# Nanobody substitutions against a clostridial DUF2325 protein

A tyrosine on a β-strand was the landmark of this site on a DUF2325 domain-containing protein from Clostridia. The starting nanobody touched that tyrosine, its strand and a neighbouring helix. All structures and outcomes here were predicted by a model, and none was checked in the laboratory.

Target sequence: MSVVIIGGLDRMNSHYKNICKKHGCKSKVFTQPPANFQNQIGNPDLIVVFTKTVAHKMLDVATLKAQRTGTAIKYCHSSSSGALDEVLSEHLAC

Starting nanobody: EVQLQASGGGLVQAGGSLRLSCAASGRTPDYILMAWFRQAPGKEREFVTAILRNLGPISYTDSVKGRFTISRDNAKNTVYLEMNSLKPEDTAVYYCATISLGSTVRLGASKDYSYWGQGTQVTVSS

Co-folded model of the target and the binder:
């Protein structure tokens, strides 16, 4: 399963990746907007948005992608490691 | 359990305006995402717009962009839909909906929403 994470804290980038890896997920983490984000977001199975810290232009691109392709999206208030861990546990549980 | 009450519908001439409200109540409502859907006679329920409690509006369906505005009053747990420049094709029952705490959602997929308000009828005459 592939996960794109947008927002969160710069210092947490590696922590977010490690949590995804723990759940068996491939991840791309964008705490800051890159050039060409539209191309870099790809076609993930899940988009996680940390709403407190996400740059508006990344939110716009991700929301449009999710709307156009029917991609599942999760809007998280907290950007903590625990919050991400819970999101992935709940999404992957049947 | 979250309860949603949609109101503010009515009959209006083309070019007119209406403001819909969706009040959330019940057991400790915890919505982060609120969406409006509409259903015209003989059609499937269609996504209109969505708002996040802490970020504001995130999406509008193309047919309403520039005419409809979603907003919120977090203190009242209420979301509003300001509808301007109304057209006969906007005639529908309008529903507000939200998701369960912790859910993921495909924004336009009505089956992903767990809680639904009673509809409010909007009729736009020529």
């Amino acid at each position: 399963m592939s996960v794109v994470i947008i927002g969160g804290l710069d210092r947490m980038n590696s922590h977010y990746k490690n949590i995804c890896k723990k759940h068996g997920c491939k991840s791309k983490v964008f705490t800051q907007p890159p050039a060409n984000f539209q191309n870099q977001i790809g076609n993930p199975d899940l988009i996680v948005v940390f709403t407190k810290t996400v740059a508006h232009k990344m939110l716009d691109v991700a929301t449009l992608k999710a709307q156009r392709t029917g991609t599942a999206i999760k809007y998280c208030h907290s950007s903590s490691s625990g919050a991400l861990d819970e999101v992935l546990s709940e999404h992957l549980a049947c | 359990e979250v309860q949603l009450q949609a109101s503010g519908g009515g009959l209006v001439q083309a070019g007119g305006s209406l403001r819909l409200s969706c009040a959330a109540s019940g057991r400790t409502p915890d919505y982060i995402l609120m969406a409006w859907f509409r259903q015209a006679p003989g059609k499937e329920r269609e996504f209109v717009t969505a708002i996040l409690r802490n970020l504001g509006p995130i999406s509008y369906t193309d047919s309403v962009k520039g005419r409809f505005t979603i907003s919120r009053d977090n203190a009242k747990n209420t979301v509003y839909l300001e509808m301007n420049s109304l057209k006969p094709e906007d005639t529908a029952v309008y529903y507000c909906a939200t998701i369960s705490l912790g859910s993921t959602v495909r924004l336009g997929a009505s089956k992903d929403y767990s809680y639904w308000g009673q509809g409010t009828q909007v009729t736009v005459s020529s």

Numbering runs sequentially along each chain, without an antibody scheme, and residues belong to the nanobody unless marked as the target's. Initially, Ile32 in CDR1 and Leu52 and Ile58 in CDR2 surrounded target Tyr75, while CDR3 hydrogen-bonded to target Ile73 and Lys74. Each mutant was compared with the baseline, the best design up to that point.

## Threonine in place of Asn54

Threonine in place of Asn54 in CDR2 was predicted to strengthen binding and was kept. The asparagine's hydrogen bond to target Thr51 disappeared, and threonine found no stable partner. Leu107 gained packing against target Ile73, so the benefit may have been indirect.

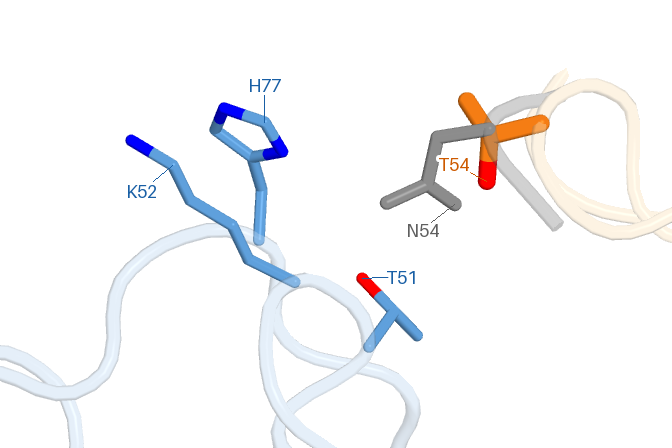
Threonine (orange, new) in place of Asn54 (gray, old), near target Thr51, Lys52 and His77 (blue). In every panel, a dashed line is a polar contact in that particular model; the description keeps to bonds found in a majority of the models.

## Serine, isoleucine and asparagine in place of Gly56, Val105 and Gly108

This mutant was superior by the score and became the baseline. Neither glycine had held a steady contact, whereas Ser56 and Asn108 hydrogen-bonded to Asp60 and Gln67, respectively, on the target helix. Ile105 preserved the backbone bond to target Ile73. The pose also shifted, moving Leu52 from target Tyr75 to target Leu59, and no single substitution could be credited.

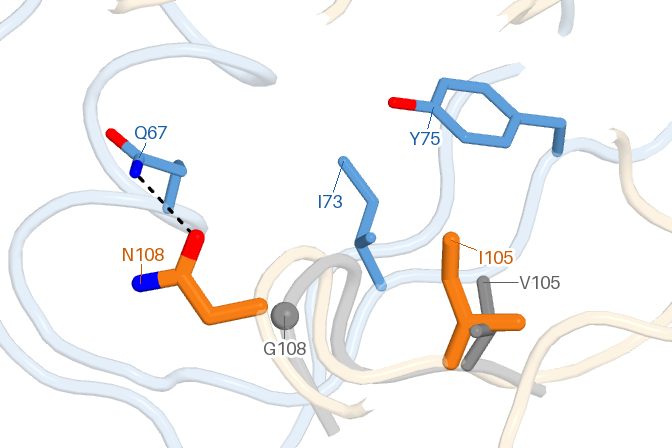
Isoleucine and asparagine in place of Val105 and Gly108, with target Gln67, Ile73 and Tyr75.

## Asparagine in place of Ile105

Asparagine at this CDR3 position was predicted to weaken binding greatly. It kept the backbone pairing with target Ile73 and even added a hydrogen bond there, but Arg106, Leu107 and Asn108 each lost a contact. A hydrophobic side chain here probably helped seat the surrounding loop.

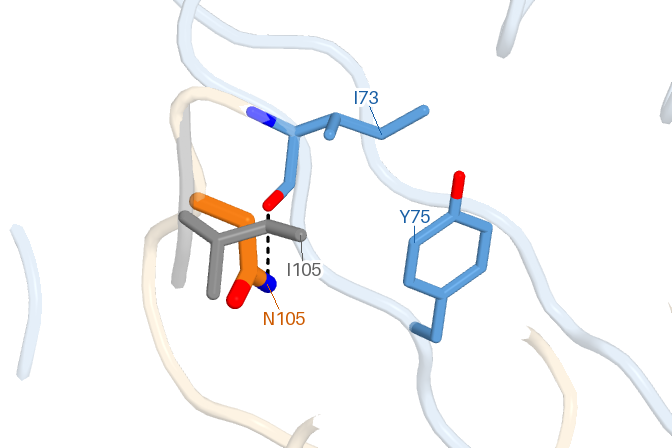
Asparagine in place of Ile105, beside target Ile73 and Tyr75.

## Serine, asparagine and glycine in place of Gly102, Ser103 and Arg106

By the score, this combination was far inferior. Gly102 had hydrogen-bonded to target Lys74 and Tyr75, Ser103 had grazed the strand, and Arg106 had held target Gly70 and Ala72. The mutant could not be placed reliably, leaving the cause uncertain.

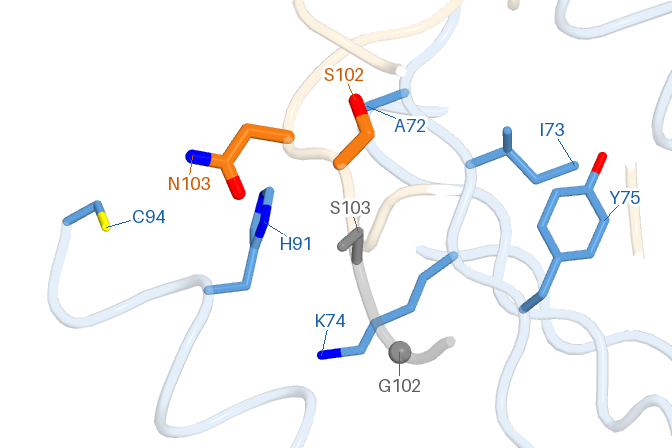
Serine and asparagine in place of Gly102 and Ser103, overlaid on the baseline pose near target Ile73, Lys74 and Tyr75.

## Leucine in place of Ile58

Leucine here was predicted to strengthen binding and was carried forward. Both isomers rested on target Thr63 and Gln67. Elsewhere, Ile32 gained target Leu59 and Leu101 lost target His77. Moving the side-chain branch may have improved the fit against the helix, although the local contacts showed no difference.

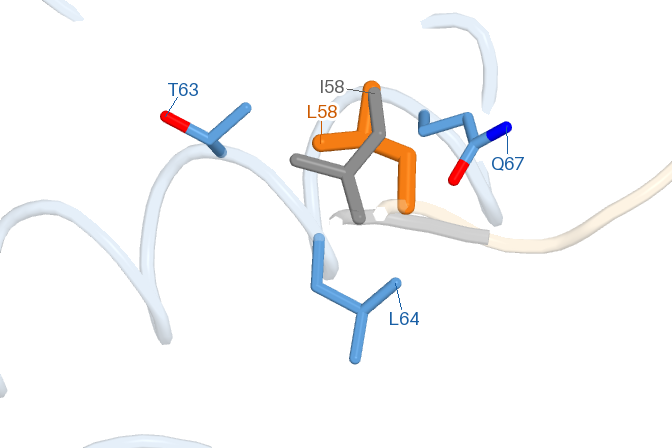
Leucine in place of Ile58, with target Thr63, Leu64 and Gln67.

## Methionines in place of Leu52 and Leu58, glutamate in place of Asn108

Together these substitutions were inferior by the score. Both methionines still touched target Thr63, but position 52 lost target Asp60 and position 58 lost target Gln67. Glu108 retained the hydrogen bond to that glutamine. Flexible methionines perhaps fitted the helix less snugly, though the new charge could also have mattered.

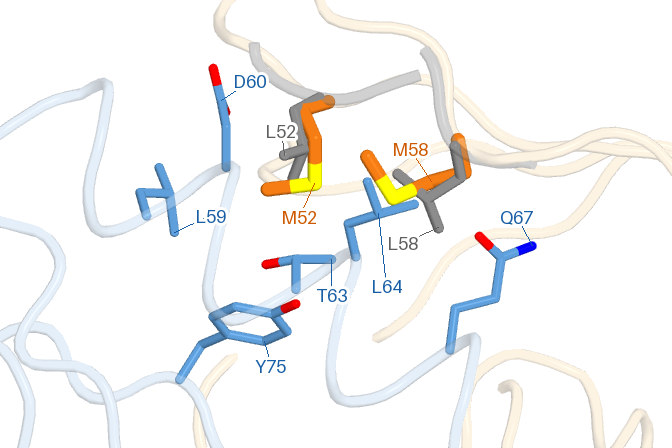
Methionines in place of Leu52 and Leu58, near target Leu59, Asp60, Thr63 and Gln67.

## Arginine in place of Thr54

Arginine was predicted to weaken binding. In the baseline, Thr54 lay against target His56 and hydrogen-bonded to target Asp60. Arginine kept only the histidine contact and formed no salt bridge, suggesting that a short hydroxyl side chain was better placed to reach the aspartate.

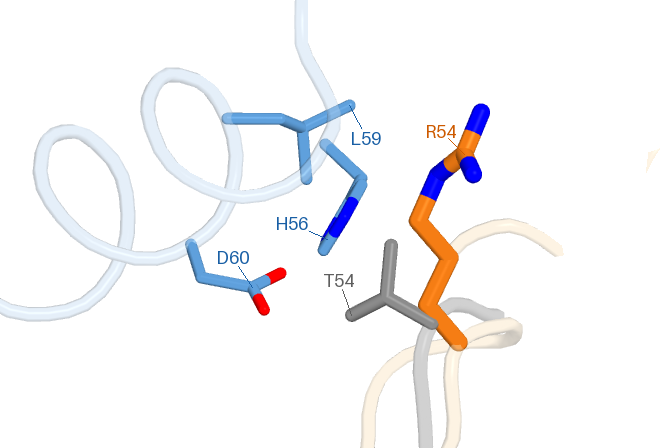
Arginine in place of Thr54, with target His56, Leu59 and Asp60.

## Phenylalanine, tyrosine and serine in place of Leu101, Gly102 and Leu107

This CDR3 mutant was markedly inferior by the score. Position 101 traded target Tyr75 for target His77, while Tyr102 reached target Cys76 and Val87 but lost the backbone pairing with target Tyr75. Ser107 gave up the leucine's packing across target Thr63, Ala66, Gln67 and Ile73. Losing either the pairing or that cover between helix and strand could have been costly.

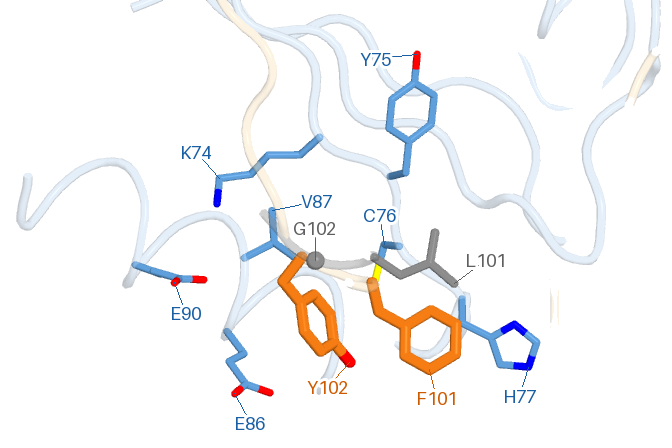
Phenylalanine and tyrosine in place of Leu101 and Gly102, near target Tyr75, Cys76, His77 and Val87.

## Arginine, alanine and threonine in place of Ser56, Thr104 and Arg106

Predicted binding was essentially unchanged, so the baseline stood. Arg56 added a salt bridge to target Asp60 and touched target Leu64, and Ala104 settled against target Lys74. Thr106 contacted target Gly70 without the former hydrogen bond. Gains and losses may have cancelled.

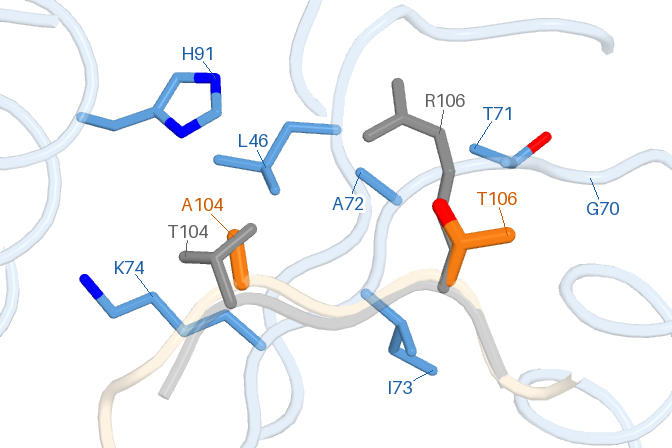
Alanine and threonine in place of Thr104 and Arg106, with target Gly70, Ala72 and Lys74.

## Leucine, glycine and proline in place of Ile99, Ser103 and Leu107

This mutant came out about level by the score and was not retained. Leu99 still met target Tyr75, and position 103 remained peripheral. Pro107 lost target Thr63 but kept target Ala66, Gln67 and Ile73, so its nonpolar ring apparently did much of the leucine's job.

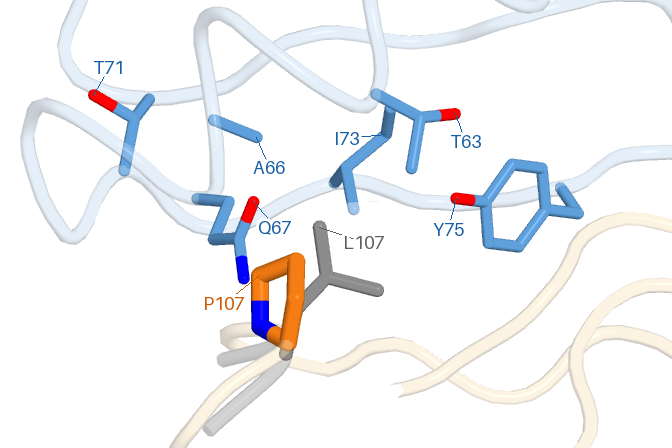
Proline in place of Leu107, near target Thr63, Ala66, Gln67 and Ile73.

## Leucine in place of Ile105

Leucine made no appreciable difference to predicted binding, and isoleucine stayed. The backbone bond and packing with target Ile73 survived, joined by contact with target Tyr75. Set beside the asparagine mutant, this suggested that hydrophobicity mattered more than branching.

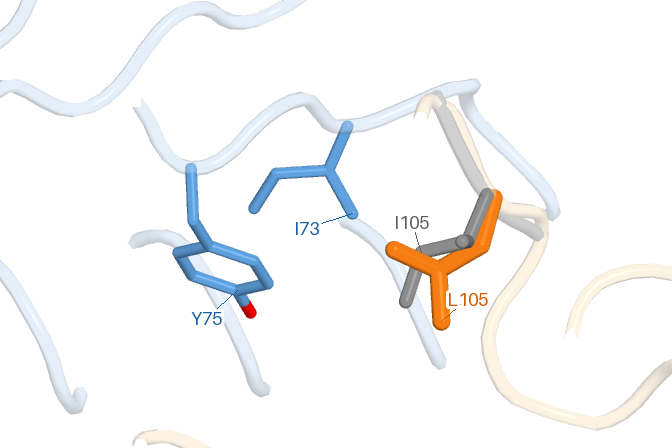
Leucine in place of Ile105, beside target Ile73 and Tyr75.

## Glutamate in place of Leu52

Glutamate was predicted to weaken binding severely. Leu52 had nestled against target Leu59, Asp60 and Thr63, and the mutant yielded no dependable pose. A likely reason was the cost of burying a carboxylate beside a leucine and another acid.

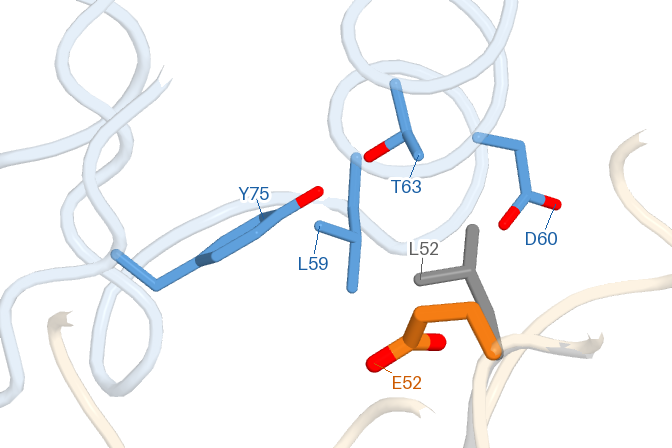
Glutamate in place of Leu52, overlaid on the baseline pose with target Leu59, Asp60 and Thr63.

## Tyrosine in place of Leu58

The tyrosine mutant was far inferior by the score. Leucine had fitted against target Thr63 and Gln67, but with tyrosine the arrangement of the complex became uncertain. The ring may have been too bulky for this face of the helix.

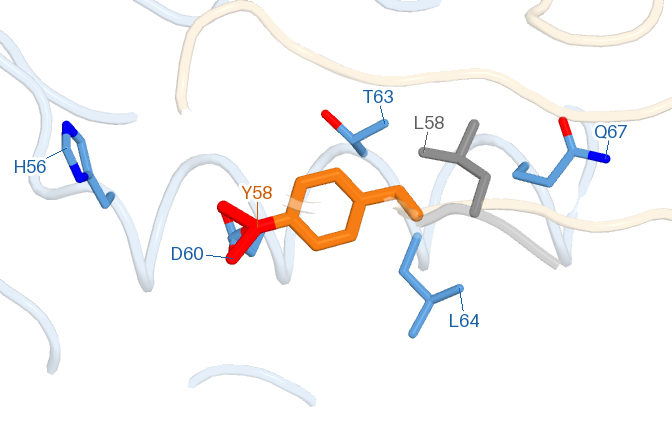
Tyrosine in place of Leu58, near target Thr63, Leu64 and Gln67.

## Valine in place of Ser103

Valine left predicted binding much as it was and was not adopted. Like serine, it only brushed target Ile73 and Lys74, so its extra hydrophobic surface presumably had little to cover.

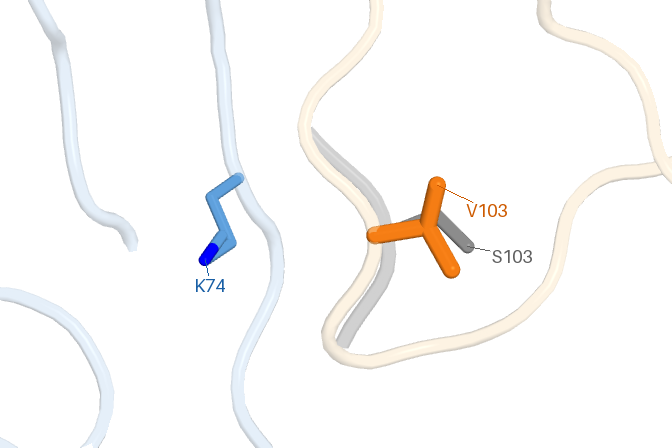
Valine in place of Ser103, next to target Lys74.

## Leucine, methionine and glutamate in place of Ile32, Ser59 and Leu101

By the score, this mutant roughly tied with the baseline, which remained. Leu32 kept target Tyr75 but lost target Thr51 and Leu59, and Glu101 left the tyrosine. Met59 preserved its backbone bond to target Gln67 and added packing there and on target Arg68, possibly offsetting those losses.

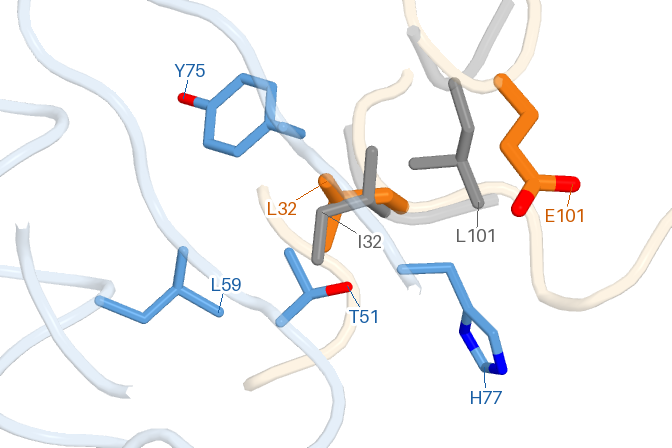
Leucine and glutamate in place of Ile32 and Leu101, with target Thr51, Leu59, Tyr75 and His77.

## Glycine in place of Thr104

Removing this side chain was about neutral for predicted binding, and threonine was retained. Both residues merely skimmed target Ile73 and Lys74. Ile32, Leu52 and Arg53 each lost a contact, without evident cost.

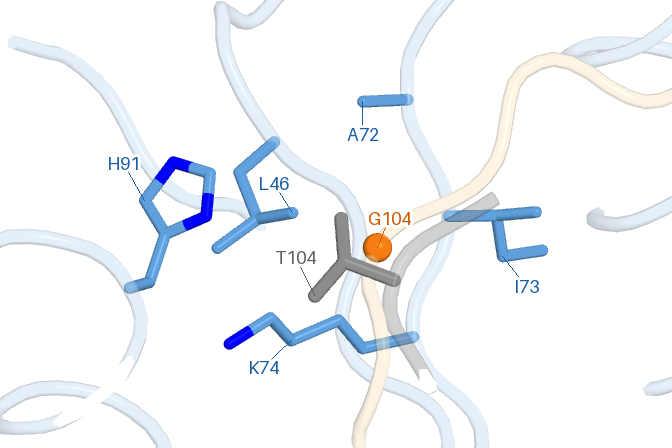
Glycine in place of Thr104, near target Ala72, Ile73 and Lys74.

## Aspartate, threonine and tyrosine in place of Gly102, Ser103 and Arg106

These substitutions were predicted to strengthen binding and were kept. Asp102 preserved glycine's backbone bonds to target Lys74 and Tyr75 while adding hydrogen bonds to the side chain and backbone of target His77. Thr103 stayed marginal. Tyr106 exchanged the arginine's hydrogen bond for packing along the target loop from Gly70 to Ala72. The histidine bonds were a plausible source of the gain, but no mutant isolated them.

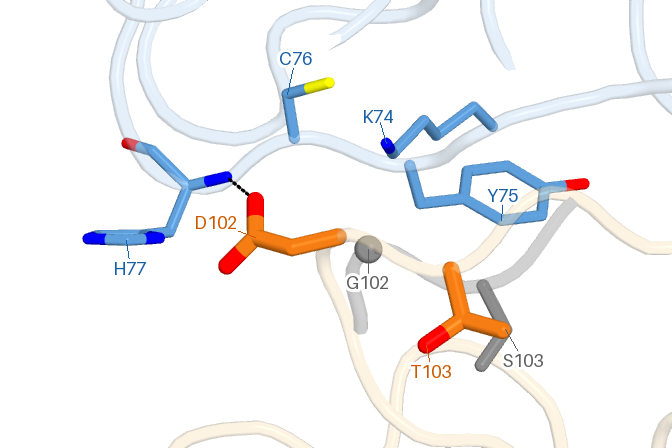
Aspartate and threonine in place of Gly102 and Ser103, with target Lys74, Tyr75 and His77.

## The resulting design and the target's preferences

That last mutant was the best overall, far superior to the start by the score. It carried Thr54, Ser56, Leu58, Asp102, Thr103, Ile105, Tyr106 and Asn108, and its interface was modelled with confidence.

Final nanobody: EVQLQASGGGLVQAGGSLRLSCAASGRTPDYILMAWFRQAPGKEREFVTAILRTLSPLSYTDSVKGRFTISRDNAKNTVYLEMNSLKPEDTAVYYCATISLDTTIYLNASKDYSYWGQGTQVTVSS

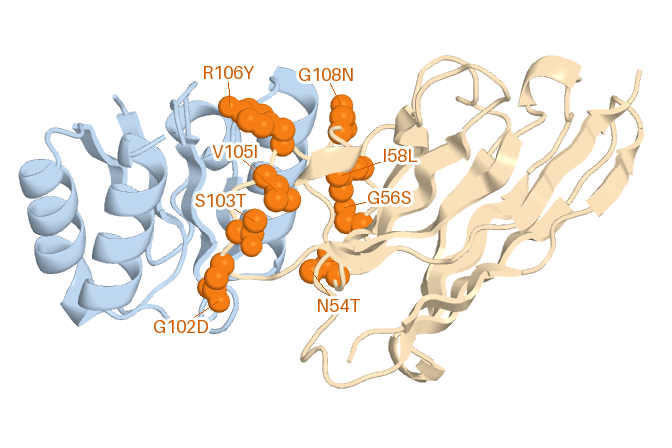
The final complex, with the target pale blue, the nanobody pale orange and substituted side chains as orange spheres.

The predictions favored a binder that gripped both strand and helix. On the strand, that meant backbone pairing from positions 102 and 105, an aliphatic side chain at 105, and Ile32, Ile99 and Leu101 around target Tyr75, with Asp102 reaching target His77. On the helix, it meant leucines at 52 and 58, nonpolar cover at 107, and hydrogen-bonding partners for target Asp60 and Gln67 at 54 and 108. Positions 103 and 104 were tolerant.

The predictions disfavored glutamate at 52, arginine at 54, tyrosine at 58 and asparagine at 105. An added hydrogen bond or salt bridge did not guarantee a better design when existing contacts were lost alongside it.